A binder for this site on a DNA-binding ArsR family transcriptional regulator from Paenochrobactrum had to satisfy two kinds of chemistry at once. Small and aliphatic helical side chains offered a surface to bury, while the neighbouring strands and loops mixed acidic, basic and aromatic groups that called for polar partners. The binder was an antibody Fv, numbered here sequentially along each chain. All structures and binding outcomes described were computed rather than measured.

The target sequence was: MTENDIFKALADPTRRAVFEKLATGHMNASSLREGMGISQPAMSQHLAVLRGAGLIREEKAGRYVNYEVNPDGLAFIAQWLNQYRAYWPKRIDDLKLLLKDMDQ

The starting design was: VH: QVQLQQPGAELVKPGASVKLSCKASGYDFIRFDMHWVKQRPGRGLEWIGRILPILDAVAYNEKFKSKATLQVDKPSSTAYMQLSSLTSEDSAVYYCARPGYGSSIRLAYWGQGTTLTVSS VL: QAVVTQESALTTSPGETVTLTCRSSTGAVADRYMANWVQEKPDHLFTGLIGGTTKRTPGVPARFSGSLIGDKAALTITGGQTEDEAIYFCALWHDNDAVFGGGTKLTVL

Folding the sequences together gives this model.
């Protein structure tokens, strides 16, 4: 997976909504479609793009198919963002101190 | 070598809360779900819920939604489960368990369990 | 809520093949669930053997295999050994939820 593939996969608002729903738990495609107003073929295409980017995984057992977020894809994004940490060192430190004082 | 370390026992009074710990080592803690399981003698096993540390994303068995709260401390690689409003029905052994890589083996590696006794 | 059913007890002998089964009250395992099999040995020693119905945890001996038989999930121990005496639980996963069976006590004589 590359940062380009991940950003392309998450550029679509519907694919972000699919990904966010999977972030709450493992789901089969029918459960995932509930409340989203998209067809089964459209969902299958969105899942294929997210899976191809390494953001989700597919698990099969017999005829049952389950989806989940792929933590390796999320760790990749986190590491990619972290390489820009030097750009924000003071702002991040100031925010951490403020949040420590406010948030228990 | 995946290791999940839990305290052996906790003794608490009815009505109190308790926070059970599971310290993980031997793998990248944030990349794997942590599951929690309850075992009562003669009653088998019940899945309580799981947390994915990289997102702090939780899912609960509906039966436990108002009883259990799952949390993590990423710097110490420690998962926590808080149990509230304790009753004798909460006396059990509680396990943390981690999936195998690729996640279809959802309960591959287990802690030794913490025996919780709720007694007046 | 599904009821997950396992044999309560089975007896086998060293070298024999034994099959444990796991069924759901709410449908065929192949259509609705991923099965996991866990082994409990004395002093609360749990080991995950099988997940995704057929996939063995790395390090688990090859004599343990998972399969589908009719509407059920099955754990087969091919050429059982005395150390396989244990309680075996199945867990049937649908989406993010799991229901455990009552466990099968396997005795190896």
């Amino acid at each position: 997976m590359t940062e380009n593939d991940i950003f392309k996969a998450l550029a679509d608002p519907t694919r972000r909504a699919v990904f966010e729903k999977l972030a709450t738990g493992h789901m089969n495609a029918s459960s995932l479609r509930e409340g989203m107003g998209i067809s089964q073929p459209a969902m299958s295409q969105h899942l294929a793009v997210l899976r191809g980017a390494g953001l989700i995984r597919e698990e099969k057992a017999g005829r049952y198919v389950n989806y989940e977020v792929n933590p390796d894809g999320l760790a990749f994004i986190a590491q990619w963002l972290n390489q820009y940490r030097a750009y924000w060192p003071k702002r991040i430190d100031d925010l951490k101190l403020l949040l420590k004082d406010m948030d228990q | 070598q995946v290791q999940l370390q839990q305290p052996g026992a906790e003794l608490v009074k009815p009505g109190a809360s308790v926070k059970l710990s599971c310290k993980a080592s031997g793998y990248d803690f944030i990349r794997f779900d942590m599951h929690w399981v309850k075992q009562r003698p003669g009653r088998g096993l019940e899945w309580i819920g799981r947390i994915l540390p990289i997102l702090d994303a939780v899912a609960y068995n509906e039966k436990f939604k108002s009883k259990a709260t799952l949390q993590v401390d990423k710097p110490s690689s420690t998962a926590y489960m808080q149990l509230s409003s304790l009753t004798s029905e909460d006396s059990a052994v509680y396990y943390c368990a981690r999936p195998g890589y690729g996640s279809s083996i959802r309960l591959a590696y287990w802690g030794q369990g913490t025996t919780l006794t709720v007694s007046s | 809520q599904a009821v997950v059913t396992q044999e309560s007890a089975l007896t086998t002998s060293p070298g024999e093949t034994v099959t444990l089964t796991c069924r759901s009250s709410t449908g065929a395992v192949a259509d609705r669930y991923m099965a996991n099999w866990v082994q409990e040995k004395p002093d609360h020693l749990f080991t995950g053997l099988i997940g995704g119905t057929t996939k063995r945890t790395p390090g688990v001996p090859a004599r343990f295999s998972g399969s589908l038989i009719g509407d059920k999930a099955a754990l087969t121990i091919t050429g059982g050994q005395t150390e396989d005496e244990a309680i075996y639980f199945c867990a049937l996963w649908h989406d993010n939820d799991a229901v455990f069976g009552g466990g099968t006590k396997l005795t190896v004589l």

In the starting model, heavy CDR-H1 and CDR-H2 lay against the helical residues, CDR-H3 reached target His26, Glu59, Glu68 and Asp72, and the light chain met the region around target His26 and Tyr64. Each mutant was made from, and compared with, the best design so far, called the working design.

The first mutant, heavy I105V with light R32E, was predicted to perform far worse against the target than the working design. Heavy Ile105 in CDR-H3 had made no persistent contact, and light Arg32 in CDR-L1 had only grazed target Tyr64, yet the mutant could not be placed with confidence. The charge reversal was the more drastic change, but these sparse contacts did not explain the loss.

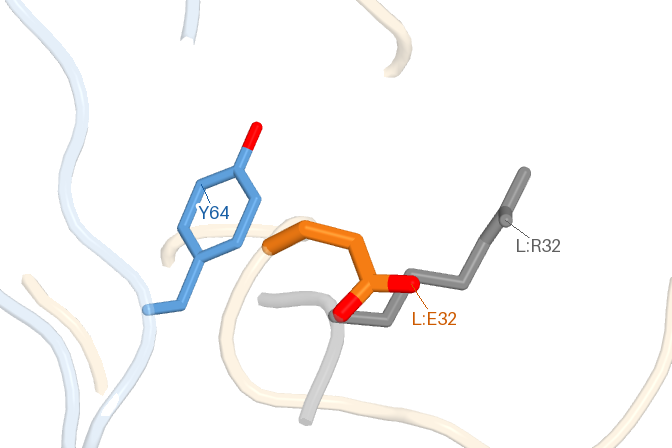
Light R32E beside target Tyr64, with the old side chain in gray, the new one in orange and the target in blue. The close-ups each come from a single predicted structure, whose polar contacts are dashed; the text goes by what most predictions agree on, which may be fewer bonds.

Scoring heavy G102H with light D31Y, Y33E and T53P suggested much poorer binding. No reliable complex emerged. Light Asp31 had formed a salt bridge with target Arg63, which tyrosine could not reproduce, and histidine added bulk where heavy Gly102 had skirted target Arg57, Glu59 and Glu68. Light Tyr33 and Thr53 had made only marginal contact, both near target Ala61. No single swap could be blamed.

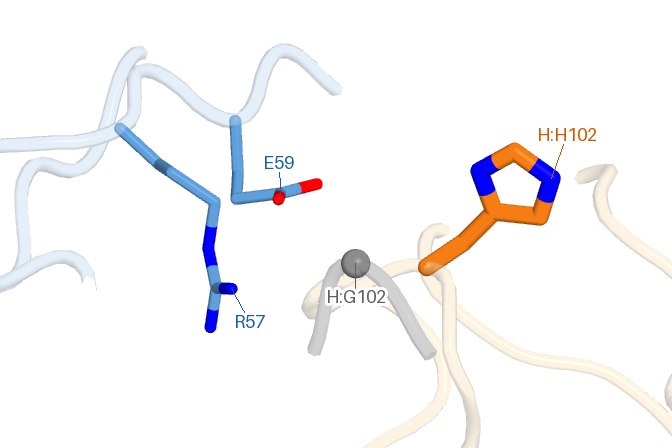
Heavy G102H near target Arg57 and Glu59, with the mutant laid onto the earlier design's pose.

The predicted outcome of heavy R31A, L55M, G102R and S103K for engagement of the target was a large loss. Arg31 had paired with target Asp72 and rested against Ala75, Leu55 had covered target Ala23 and Leu74, and Ser103 had hydrogen-bonded to target Glu68. The swaps removed that salt bridge and put two long cations into CDR-H3. Although acidic partners lay nearby, the model found no convincing arrangement.

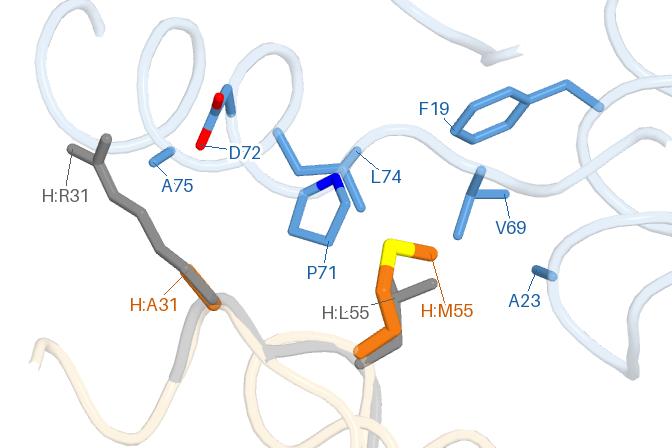
Heavy R31A and L55M, laid onto the earlier design's pose, with target residues including Ala23, Asp72, Leu74 and Ala75.

The mutant carrying heavy Y101S and S103R with light M34F and T57F was also expected to perform far worse than the working design. Heavy Tyr101 had hydrogen-bonded to target Asp72, probably beyond the reach of serine, and heavy Ser103 was again replaced. Light Met34 had fitted among target Glu59, Ala61, Tyr64 and Asn66, where a rigid ring might adapt less readily, while light Thr57 had no lasting contact. With the binding mode uncertain, these explanations could not be separated.

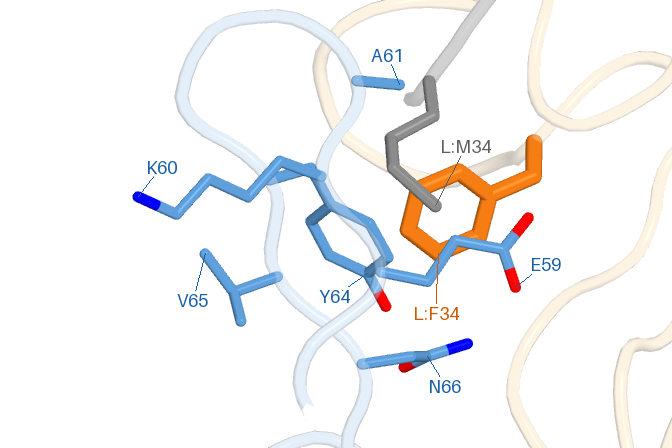
Light M34F among target Glu59, Lys60, Ala61, Tyr64, Val65 and Asn66.

Scoring heavy S103A with light Y33W pointed to much poorer binding. Alanine lacked the hydroxyl that had engaged target Glu68, and tryptophan enlarged a residue that had just brushed target Ala61 and Tyr64. Either could have contributed to the absence of a credible complex.

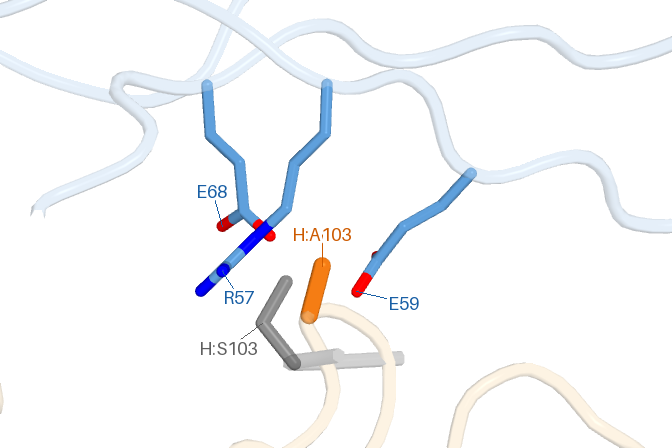
Heavy S103A near target Arg57, Glu59 and Glu68.

For light G52W, the computed outcome was a loss. This CDR-L2 glycine had lain at the fringe of target Lys60 and Ala61, whereas the tryptophan pressed against target Glu59 and Asn66. Elsewhere, heavy Asp33 lost both its hydrogen bond to target His26 and its proximity to the like charge of Glu68. The large ring may have shifted the interface while covering polar groups poorly suited to it, so added contact brought no predicted benefit.

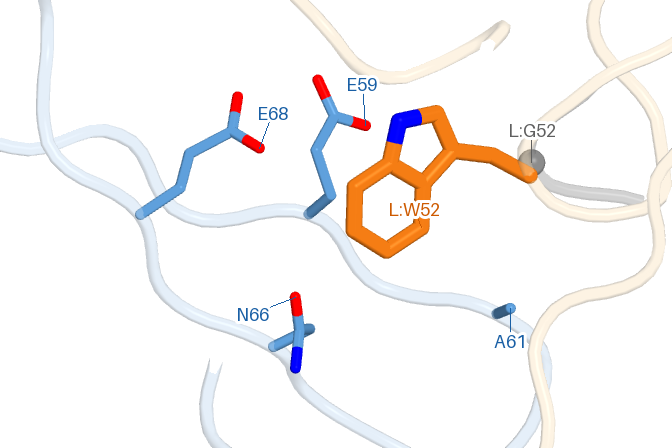
Light G52W with target Glu59, Ala61, Asn66 and Glu68.

Against the target, heavy R50H with S103D was modelled as far worse than the working design. Arg50 in CDR-H2 had loosely bordered target Ala23 through His26, and histidine shortened its reach. Aspartate at 103 put a negative charge where serine had bonded to target Glu68. Repulsion was plausible, although the mutant yielded no dependable geometry in which to check it.

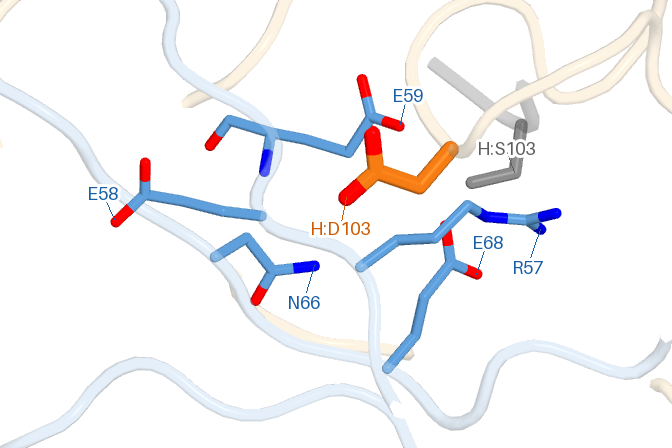
Heavy S103D, laid onto the earlier design's pose, near target Arg57, Glu59 and Glu68.

Scoring heavy L55Y with light D95Y suggested a steep fall in binding. Light Asp95 in CDR-L3 had touched target Met27 and hydrogen-bonded to Asn28, Ser31 and Tyr64, a network that tyrosine was unlikely to preserve. The other tyrosine replaced the compact heavy leucine over target Ala23 and Leu74. Both sites gained bulk, and the complex was left unresolved.

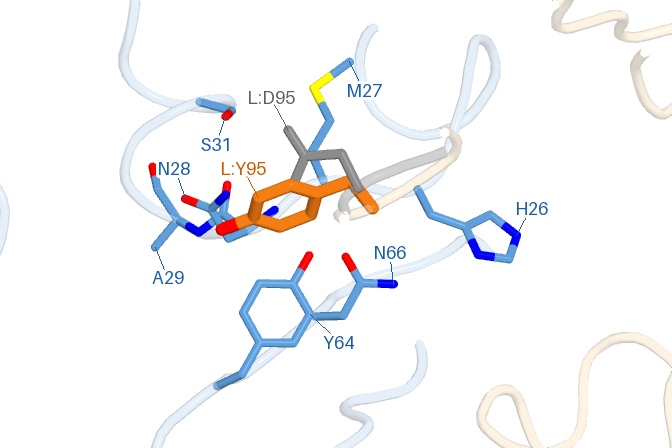
Light D95Y, laid onto the earlier design's pose, with target residues including Met27, Asn28, Ser31 and Tyr64.

The predicted result of heavy S103D with light D31P was a large loss of engagement, again without a trustworthy placement. Proline removed the carboxylate paired with target Arg63 and constrained the CDR-L1 backbone, while aspartate displaced the heavy serine bonded to target Glu68. Alanine, lysine, arginine and aspartate had now all appeared at heavy 103 in much poorer mutants. This suggested a preference for a small, neutral, polar residue, though none had been tested alone.

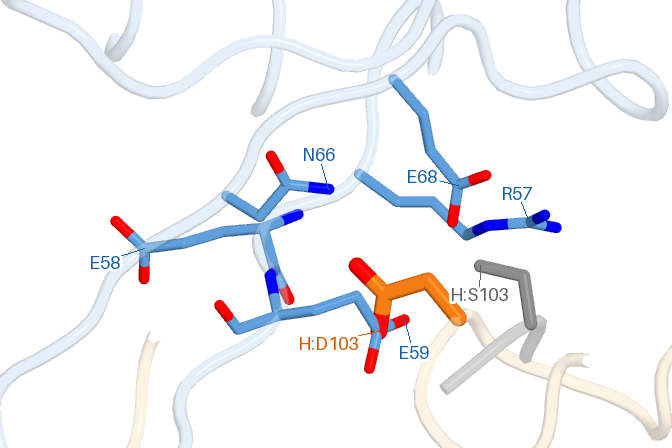
Heavy S103D, laid onto the earlier design's pose, beside the target's Arg57, Glu58, Glu59, Asn66 and Glu68.

The light R32K mutant was predicted to perform on par with the working design. Lysine, like arginine, made only glancing contact with target Tyr64, so the guanidinium group appeared dispensable when the positive charge was retained. The swap was not kept, and the starting sequence remained the working design.

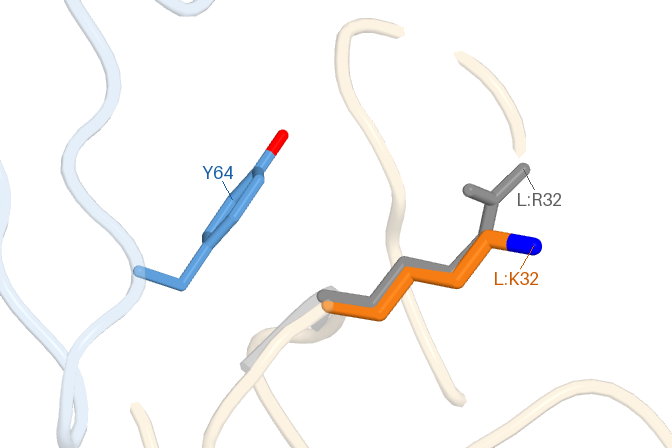
Light R32K beside target Tyr64.

Scoring heavy I105V alone suggested better binding. Neither isoleucine nor valine contacted the target consistently, but heavy Ser103 gained a hydrogen bond to target Arg57 and light Met34 extended its contacts to target Lys60 and Val65. Heavy Asp33 lost its bond to target His26. Removing one methylene may have let CDR-H3 settle differently. The result also implicated light R32E, alone or in combination, in the first mutant's decline. Heavy Val105 entered the working design.

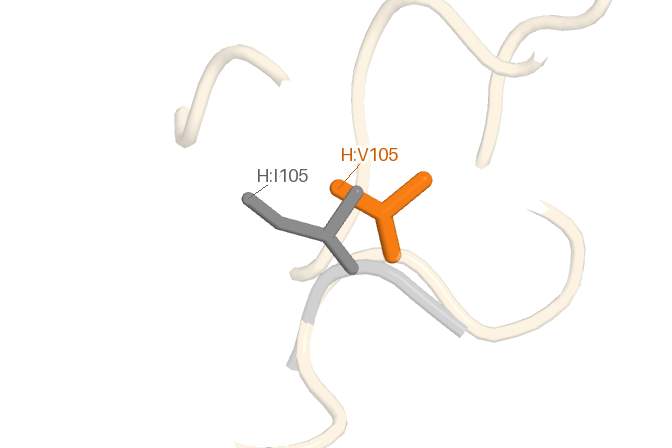
Heavy I105V, with no target residue close enough to be drawn.

The computed outcome of heavy F32H with G100P was an improvement. Neither position held a steady contact before or after, but their neighbours changed. Heavy Arg31 gained contact with target Pro71, Tyr101 settled against target Asp72, and the Gly102 backbone hydrogen-bonded to target Arg57. Meanwhile, heavy Ser103 lost bonds to target Arg57 and Glu68, and Ser104 lost one to target Glu59. Proline may have restricted CDR-H3 to a useful shape, although its effect could not be separated from that of the histidine. Both swaps were carried forward.

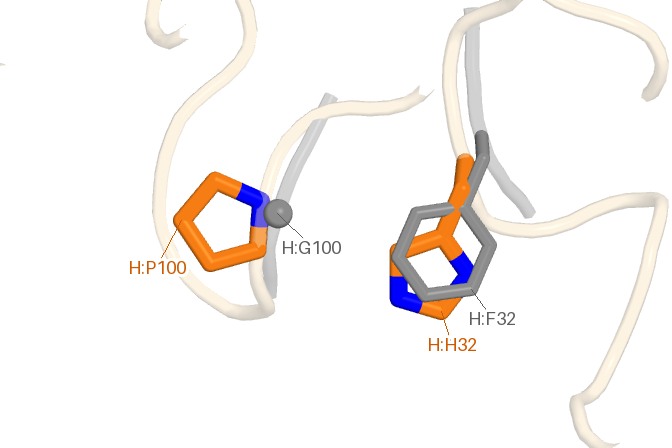
Heavy F32H and G100P, with no target residue near enough to be shown.

The mutant combining heavy D33N and A57V with light T57S and A98L was expected to perform better than the working design. Only heavy 57 touched the target, and lightly, with valine reaching target Thr24 as well as Ala23. Light Asp31 gained contact with target Ala61, light Arg32 closed on Tyr64, and light Lys55 bonded to the Lys60 backbone. Lost were the contacts of heavy Arg31 with target Pro71 and heavy Leu55 with Ala23, and a backbone bond between light Ala30 and target Arg63. Neutralizing heavy Asp33, which had begun near target Glu68, may have helped, but no swap was isolated. All four joined the working design.

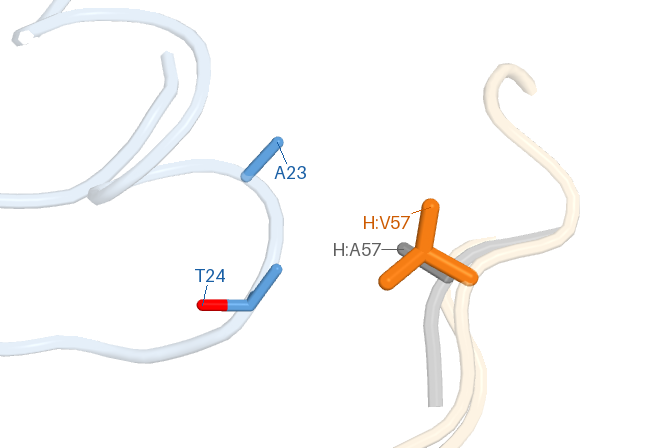
Heavy A57V beside target Ala23 and Thr24.

Scoring heavy R106K suggested much poorer binding. Arg106, which had engaged target His26 at the start, by now formed a salt bridge with target Glu59. Lysine preserved the charge but gave no well-defined complex. This CDR-H3 position therefore seemed to need the reach or the planar, multiple hydrogen bonding of guanidinium, unlike light 32, where the same swap had been tolerated.

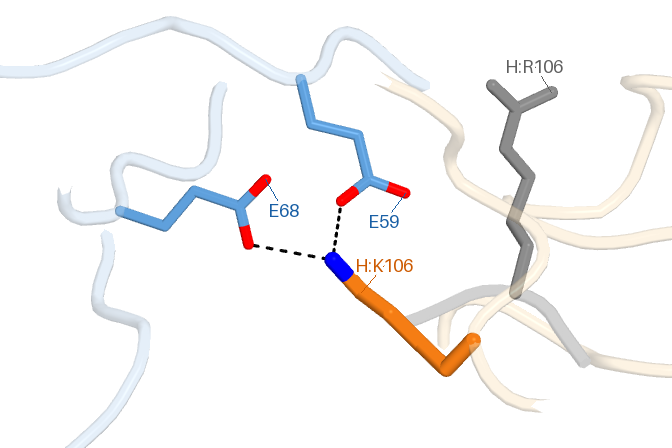
Heavy R106K near target Glu59 and Glu68.

For heavy I54D, the predicted outcome was a large loss. Ile54 in CDR-H2 had lain against target Pro71, Leu74 and Ala75, and the mutant could not be docked with any assurance. A carboxylate there would have had to shed water against nonpolar side chains, probably at a cost compounded by the lost hydrophobic contact.

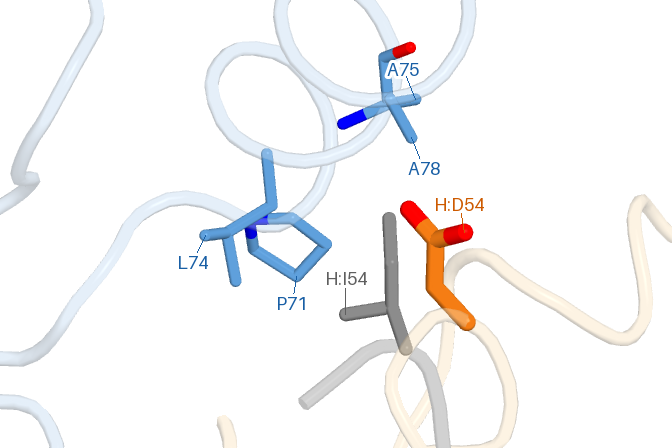
Heavy I54D facing target Pro71, Leu74, Ala75 and Ala78.

Against the target, heavy R50T and A59N with light W93N and N96E were predicted to perform far worse than the working design. Heavy Arg50 had hydrogen-bonded to target His26, light Trp93 had leaned against it, and light Asn96 had touched target Gly25 while bonding to both the backbone and side chain of His26. Heavy Ala59 had only skimmed target Thr24. Changing three partners of one histidine together plausibly explained why no clear complex formed, without showing which mattered most.

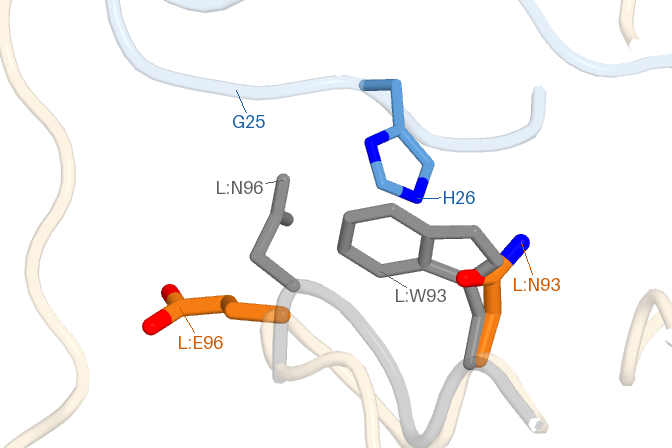
Light N96E and W93N, laid onto the earlier design's pose, near target Gly25 and His26.

The best design overall thus carried heavy F32H, D33N, A57V, G100P and I105V with light T57S and A98L. It had a confidently modelled interface and was predicted to bind far better than the start.

Its sequence was: VH: QVQLQQPGAELVKPGASVKLSCKASGYDFIRHNMHWVKQRPGRGLEWIGRILPILDVVAYNEKFKSKATLQVDKPSSTAYMQLSSLTSEDSAVYYCARPPYGSSVRLAYWGQGTTLTVSS VL: QAVVTQESALTTSPGETVTLTCRSSTGAVADRYMANWVQEKPDHLFTGLIGGTTKRSPGVPARFSGSLIGDKAALTITGGQTEDEAIYFCALWHDNDLVFGGGTKLTVL

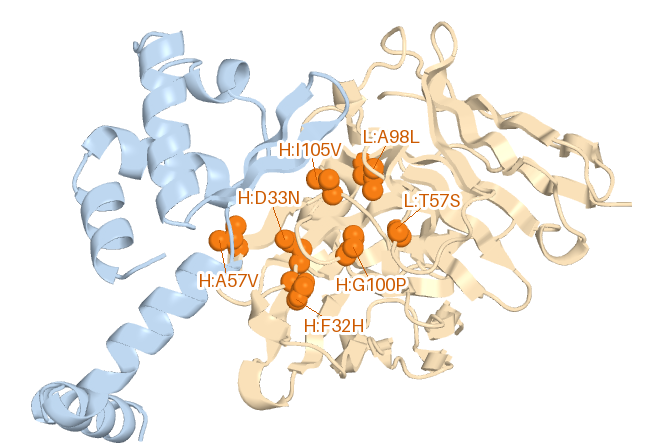
The final complex, with the target in pale blue, the binder in pale orange and side chains differing from the start as orange spheres.

The predictions favored a nonpolar CDR-H2 face, with heavy Leu52, Ile54 and Leu55 covering target Pro71, Leu74 and Ala75, and arginine at heavy 106 opposite target Glu59. Single swaps supported Ile54 and Arg106 most directly. On less direct evidence, they favored heavy Arg31 and Tyr101 as partners for target Asp72, small heavy Gly102, Ser103 and Ser104 for hydrogen bonding along target Arg57, Glu59 and Glu68, and flexible light Met34 against target Tyr64 and Asn66. Target His26 was finally enclosed by heavy Arg50 and Val105 and light Trp93, Asp95 and Asn96, which combined nonpolar contact with hydrogen bonds. The predictions disfavored an acid at heavy 54, lysine at heavy 106, tryptophan at light 52 and, less certainly, an acid at light 32 or any of the tested replacements for heavy Ser103. The predicted gains came from keeping the main contact residues and adjusting positions that had scarcely touched the target.